# Substitutions in a nanobody against a Bacillota glyoxalase-family protein

The target is a glyoxalase/fosfomycin resistance/dioxygenase domain-containing protein from Bacillota.

Target sequence: MKVERLDRLCIGVPDLEEGKAMFGRTMGLEFEFSGEATMPDGKKVKLAISNQGIELLEIPGKEIHFRSFHFKVDGIEKAAEEVRASGINIISEFKVGNMEEKVMDLFGLRAILIDYPGNDPAKAARGEE

Starting nanobody, numbered sequentially along the chain: QVQLVESGGGLVQAGGSLRLSCAASGRTYRIDIMAWFRQAPGKEREFVAAVSDFGSTYYADSVKGRFTISRDNAKNTVFLQMNSLKPEDTAVYYCAAARYTRSPTRPEEYRYWGQGTQVTVSS

Folding the sequences together gives this model.
């Protein structure tokens, strides 16, 4: 398996616009993507991505918390086969724009294998090359 | 280090309604999915309904259309509204929770369990 990098950290927030404002005021983060993702069951969720390595995921009512981190890989299906062979469970799969994502339980941590073209996750989230 | 406490069970006539509640405490930020299972005497524990912290819902075919699961993340509480109750709904109802799950219908996917609440539906 070829892990290219730690792509980003995902933070769950109760309100996306407030979360963006908090991180913007405090840390100076810019969120180059804000939009929705569709879960496999059709449910829509709001998220924002900073190319500086932070993703905010809106979970209404749930206090701010660390949720997961993303490993960018080259060839997500082969990477998933290799993690399964190591005894790691793939919990779910989804897509955001051009980004293919697989959630795994990595030694008790929520981690995500992510595969998309290029090195600009906000651009990939918009479906752009 | 999550504790689950059910309430709202009881005796009800067929065709009636009940609302079950389950409050979670402890390290509740680790709970992404909450569920209800039930077990009648002499039977295996069976899936009833589940809901994620995003509000995605899952139902057993036998309760679909009659039961509604909902969740209040701020209160760390899950609810089961049970309408049009039948004698075959009689069981101990258990609240369950997990950080994540591959299959919300499988009891072995859930780490935390309540002690259960009895629901009895009479003819």

All structures and outcomes here are computed predictions, not measurements of binding.

## Mutant 1: F54E + R99S

The predicted effect is negative relative to the starting design, which remains the reference for comparison. There, binder F54 in CDR2 rests against target V45, L57 and I59, and binder R99 in CDR3 hydrogen-bonds to the backbone of target G108. The mutant has no reliable modelled pose. Glutamate probably suits that hydrophobic patch poorly, but either substitution could be responsible.

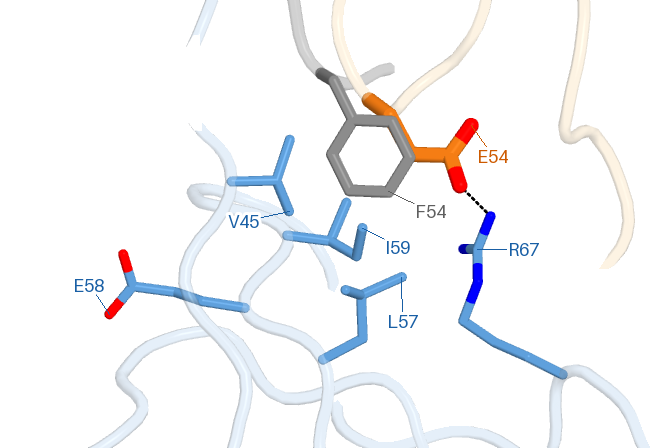
F54E beside target V45, L57, I59 and R67, with the old side chain gray, the new one orange and target residues blue. The close-ups each come from a single predicted structure, whose polar contacts are dashed; the text follows the consensus of the predictions, so the two can differ.

## Mutant 2: D32N + T101I

This pair has a negative predicted effect. In the reference, CDR1 residue D32 forms salt bridges with target K62, R67 and R110, while CDR3 residue T101 only grazes target I91. The mutant's placement is uncertain, but neutral asparagine could not supply the same charge pairing.

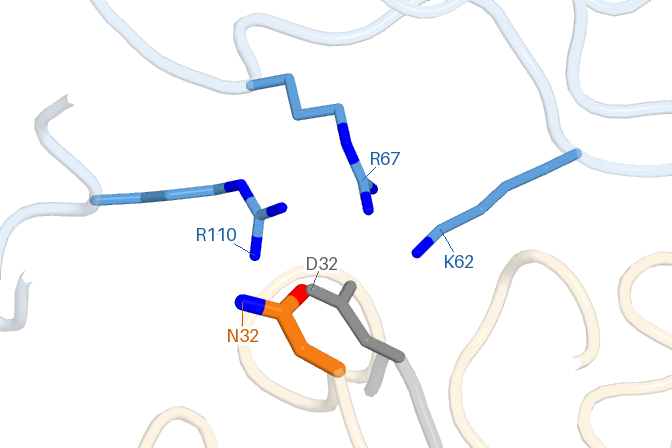
D32N with target K62, R67 and R110.

## Mutant 3: I31D + F54Y

The predicted effect is negative, and no dependable pose emerges. Binder I31 originally hydrogen-bonds to target K62 through its backbone, which aspartate could also do. Tyrosine brings a hydroxyl to the hydrophobic site of binder F54, a possible cost that this pair cannot isolate.

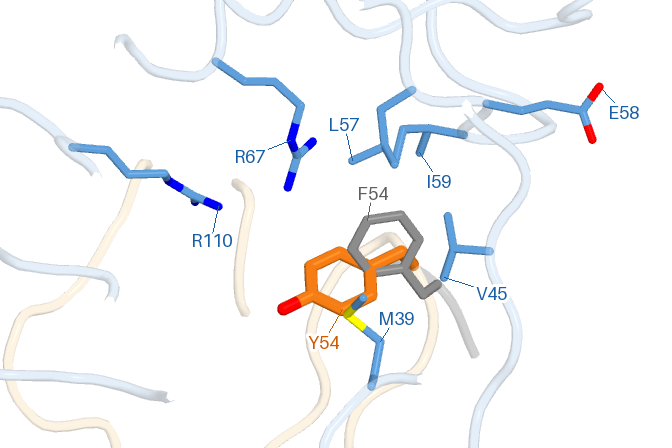
F54Y with target M39, V45, L57, I59 and R67.

## Mutant 4: D53Y + Y100S + T101Y

Together these give a negative predicted effect. In the reference, binder D53 lies against target I59 and pairs with K62 and R67; binder Y100 contacts target I91 and hydrogen-bonds to D105. Losing both a charge and a large side chain may explain why the mutant cannot be placed reliably.

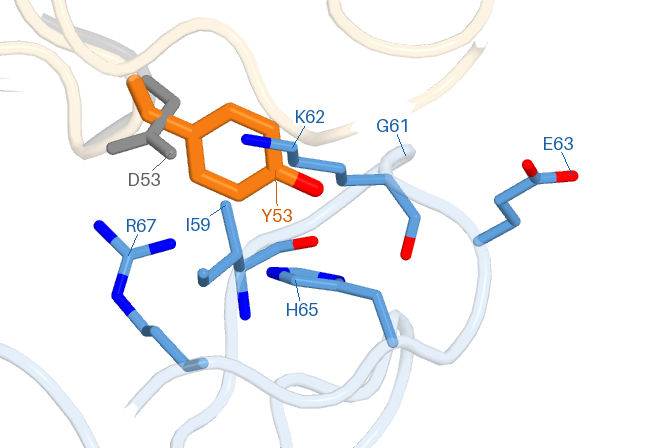
D53Y, overlaid on the earlier design's pose, with target I59, K62 and R67.

## Mutant 5: Y100L

The predicted effect is positive, and this mutant becomes the reference. Tyrosine at this CDR3 position packs against target I91 and D105, hydrogen-bonding to the latter. Leucine gives up that bond and lies against target D105 and R110. A good nonpolar fit apparently matters more here than the hydrogen bond.

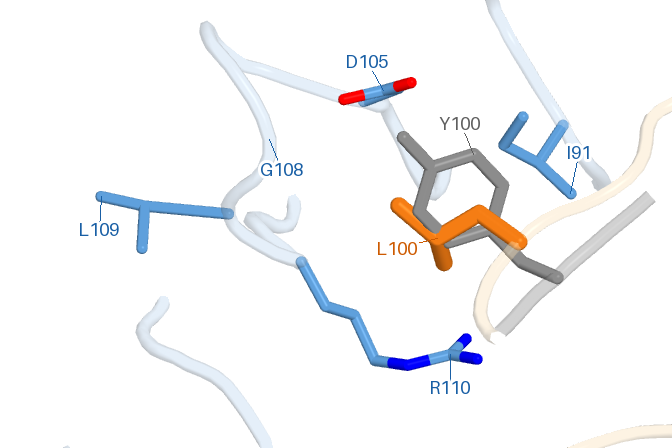
Y100L with target I91, D105 and R110.

## Mutant 6: I31L + F54W

For this pair the predicted effect is negative. Binder L31 lacks the backbone hydrogen bond that I31 makes to target K62. Binder W54 keeps target V45 and reaches M39, but leaves L57, I59 and R67, suggesting that the larger ring fits differently. Binder Y29 also loses target H65.

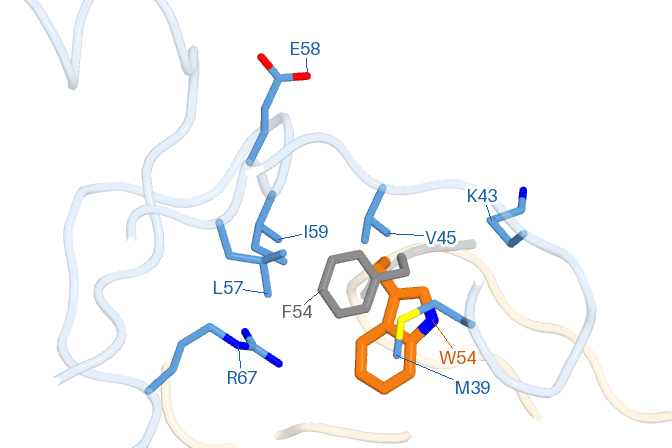
F54W with target M39, V45, L57, I59 and R67.

## Mutant 7: R99W + R102K

These CDR3 substitutions have a positive predicted effect and are carried forward. Binder R99 only brushes target G108 and R110 in the reference, whereas W99 packs against R110, plausibly replacing a like-charge encounter with a favorable aromatic one. Binder K102 keeps target I91 but drops arginine's hydrogen bond to N89. The gain comes even though binder D32 loses its salt bridges to target K62 and R67.

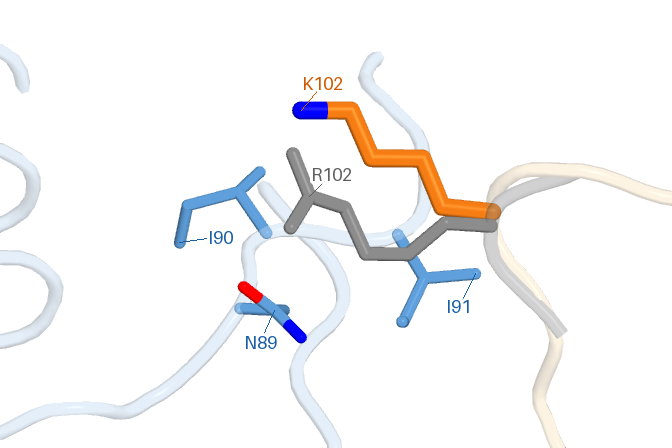
R102K with target N89, I90 and I91.

## Mutant 8: D53E + L100Y

The combined predicted effect is negative. Binder E53 preserves aspartate's salt bridges to target K62 and R67. Binder Y100 regains its hydrogen bond to target D105 but loses leucine's packing against R110. Given mutant 5, the return to tyrosine is the likelier cause.

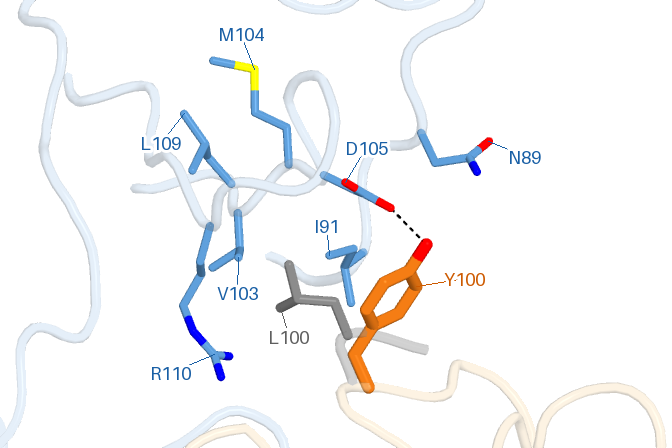
L100Y with target I91, D105 and R110.

## Mutant 9: L100G

Here the predicted effect is strongly negative. Glycine has no side chain to lay against target D105 and R110, and only skims I91. Binder Y29 also loses its contacts with target K62 and H65, so leucine may help seat the whole nanobody.

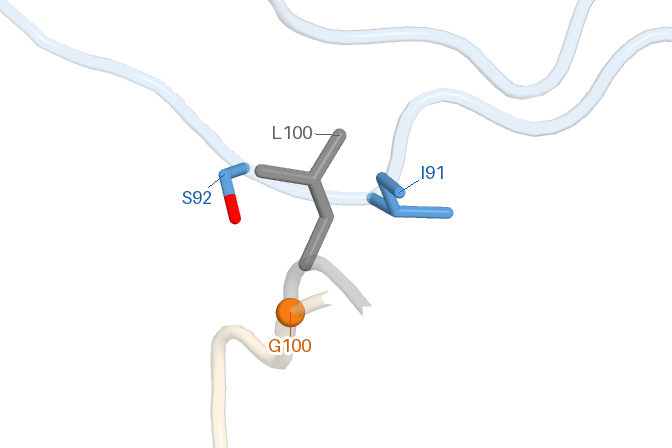
L100G, with the old binder overlaid on the new pose, near target I91 and S92.

## Mutant 10: D32E + F54S + S56R

A strongly negative predicted effect follows, with no trustworthy pose. In the reference, binder D32 pairs with target R110, binder F54 covers the target's hydrophobic patch, and binder S56 hydrogen-bonds to target D41. Serine is probably too small and polar to replace the ring, though the longer side chains at 32 and 56 may also interfere.

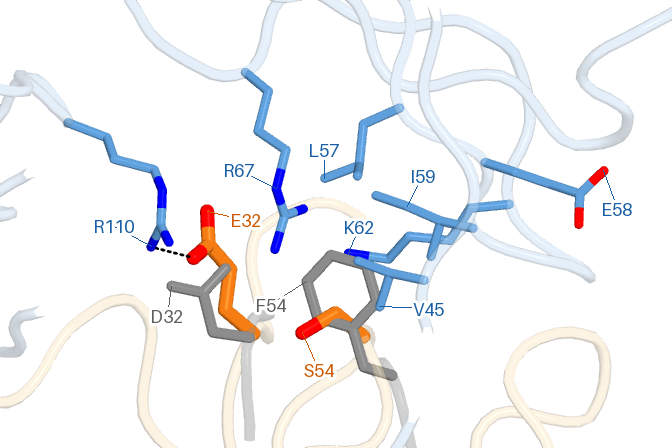
F54S and D32E with target V45, L57, I59, K62, R67 and R110.

## Mutant 11: Y29L + T101Y

The predicted effect is positive, making this the new reference. In CDR1, Y29 contacts target H65 and makes a backbone hydrogen bond to K62; L29 lacks that bond but nestles against K62, E63 and H65. Binder Y101, like threonine, makes little contact, so the broader packing of L29 is the more plausible contributor. New hydrogen bonds also join binder R30 to the backbone of target G108, and binder S52 to target D41.

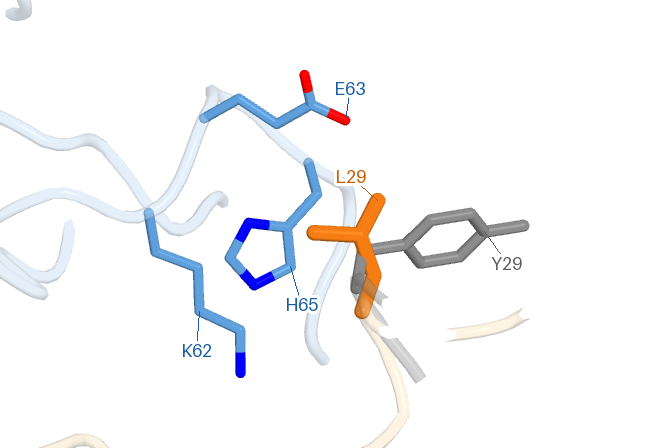
Y29L with target K62, E63 and H65.

## Mutant 12: Y101P

The predicted effect is essentially neutral, and the reference keeps tyrosine. Binder Y101 only grazes target D41 and I91, and proline grazes I91 alone. Tolerance of such different residues suggests that this side chain contributes little.

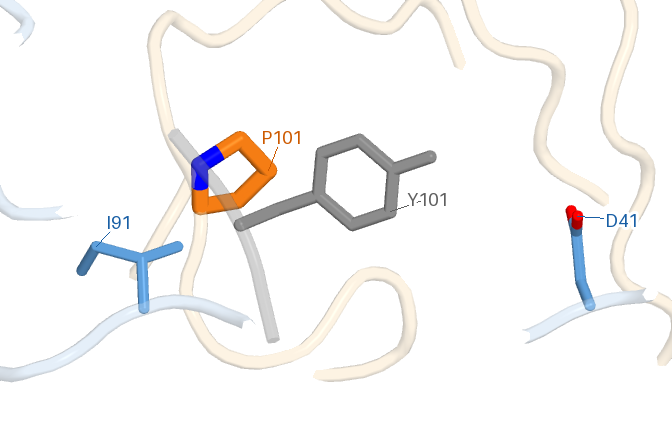
Y101P with target D41 and I91.

## Mutant 13: F54L + S56V + Y58N

This CDR2 set has a negative predicted effect. Binder L54 retains target V45, L57 and I59 but loses M39 and K43, which phenylalanine reaches in the reference. Binder V56 still touches target D41 but lacks serine's hydrogen-bonding hydroxyl, and binder N58 loses tyrosine's faint contact with D41. Reduced packing and lost hydrogen bonds may both count.

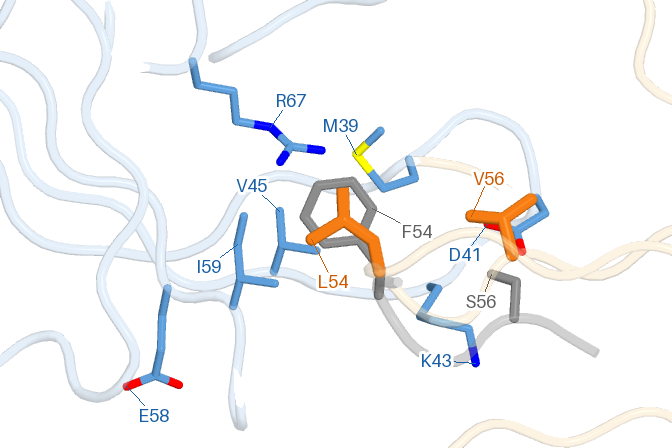
F54L and S56V with target M39, D41, K43, V45 and I59.

## Mutant 14: L29D + F54H + Y101F

The predicted effect comes out negative. Binder D29 abandons leucine's packing and only brushes target K62, perhaps disfavored by nearby target E63. The more polar binder H54 holds target M39, K43 and V45 but loses L57 and I59. Binder F101 remains peripheral.

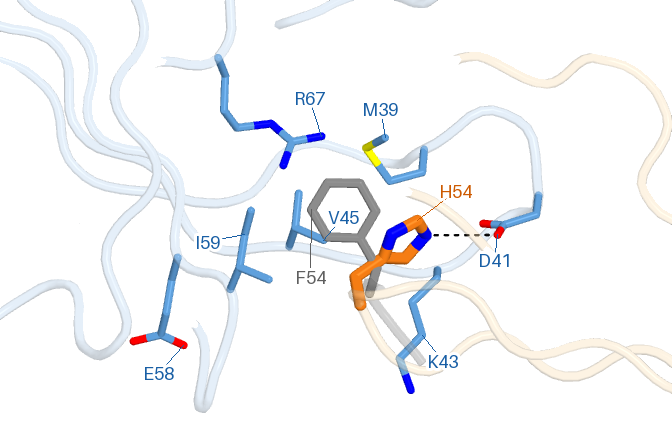
F54H with target M39, K43, V45 and I59.

## Mutant 15: L100I

Though conservative, this substitution has a strongly negative predicted effect. Both isomers pack against target I91, D105 and R110, so these contacts do not explain the drop. Isoleucine branches closer to the backbone, which might strain the loop or spoil the fit.

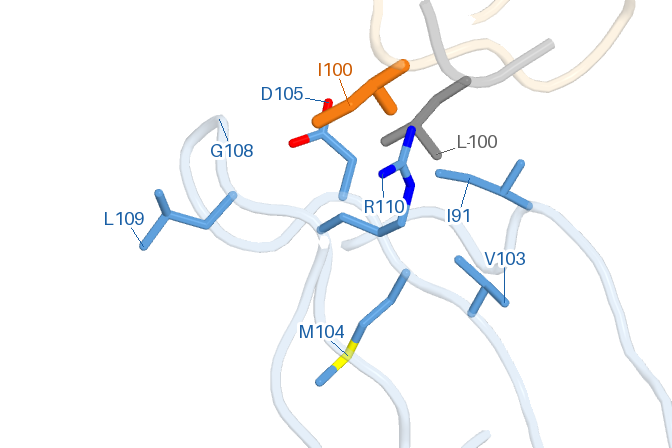
L100I with target I91, D105 and R110.

## Mutant 16: S52T + D53E + G55L

The predicted effect is positive, and all three CDR2 substitutions enter the reference. Binder T52 loses serine's hydrogen bond to target D41, while binder Y58 gains one. Binder E53 maintains the salt bridges to target K62 and R67. Where glycine only skims target K43, binder L55 packs against P60. That added nonpolar contact is a plausible source of the gain, but it is not tested alone.

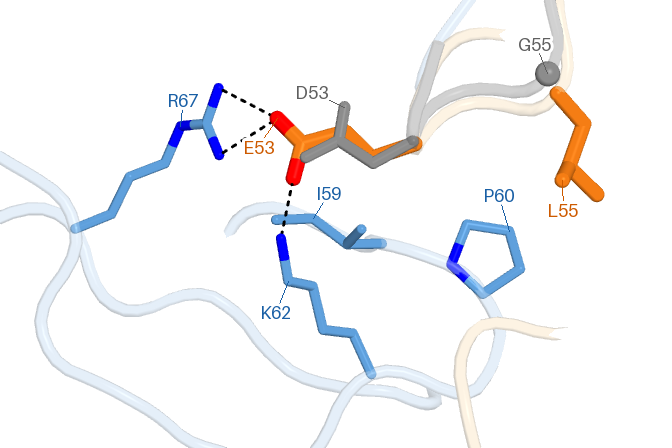
D53E and G55L with target I59, P60, K62 and R67.

## Mutant 17: I31M + E53Q

The predicted effect is strongly negative, and the pose becomes uncertain. In the reference, binder I31 makes its backbone hydrogen bond to target K62, and binder E53 pairs with target K62 and R67. Glutamine has glutamate's shape without its charge, which points to lost salt bridges, although methionine may share the responsibility.

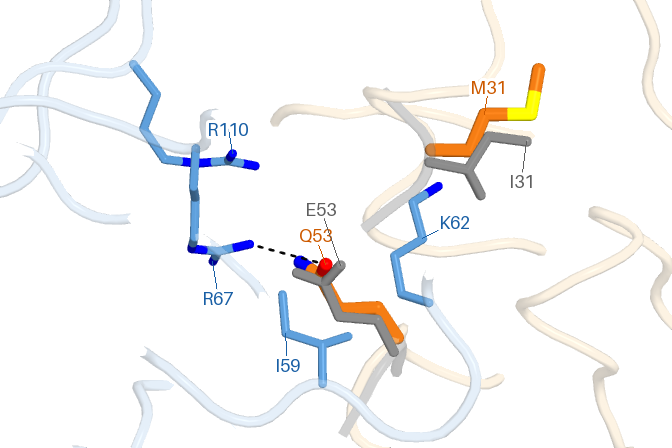
E53Q and I31M with target I59, K62, R67 and R110.

## Mutant 18: E53H + F54Q

This pair yields a strongly negative predicted effect and no credible pose. It removes the binder's acid facing target K62 and R67, along with the ring covering target V45, L57 and I59. Histidine and glutamine probably replace neither function.

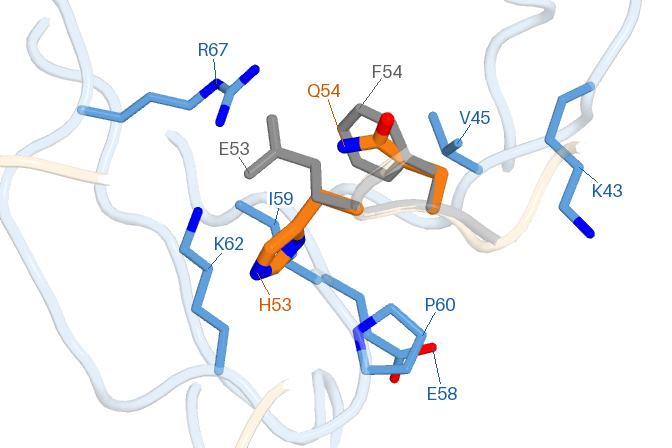
F54Q and E53H, overlaid on the earlier design's pose, with target V45, I59, K62 and R67.

## The final design and what the target favors

Mutant 16 is the best design, carrying Y29L + S52T + D53E + G55L + R99W + Y100L + T101Y + R102K. Its predicted binding is far better than that of the start, and its interface is modelled with confidence.

Final sequence: QVQLVESGGGLVQAGGSLRLSCAASGRTLRIDIMAWFRQAPGKEREFVAAVTEFLSTYYADSVKGRFTISRDNAKNTVFLQMNSLKPEDTAVYYCAAAWLYKSPTRPEEYRYWGQGTQVTVSS

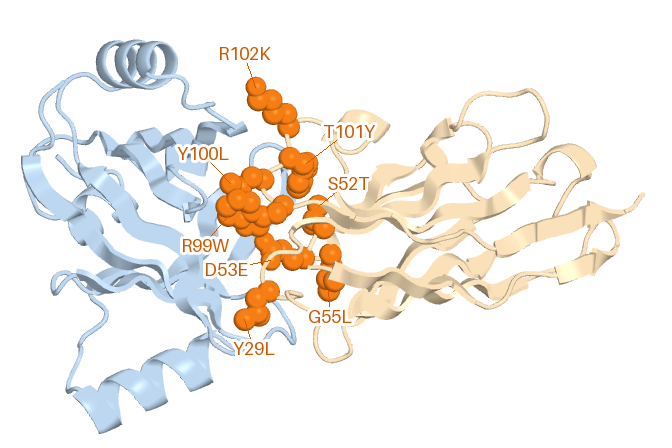
The final complex, with the target pale blue, the binder pale orange and side chains that differ from the start as orange spheres.

The predictions favor leucine at binder position 100, against target I91, D105 and R110. This is the best-isolated preference: tyrosine fares worse, and glycine and isoleucine much worse. Binder position 101, by contrast, accepts tyrosine or proline.

They also favor an acid at binder position 53, facing target K62 and R67, and phenylalanine at binder position 54, on target V45, L57 and I59. Every mutant that removes either fares worse, although each carries other substitutions too.

With similarly indirect support, the predictions favor nonpolar packing by binder L29 on target K62, E63 and H65, binder L55 on target P60, and binder W99 on target R110. They favor keeping binder I31, D32 and the hydroxyls of S56 and Y58, the last two serving target D41. The changes to avoid are those that remove the binder's acids, disturb its ring at 54 or reshape its leucine at 100.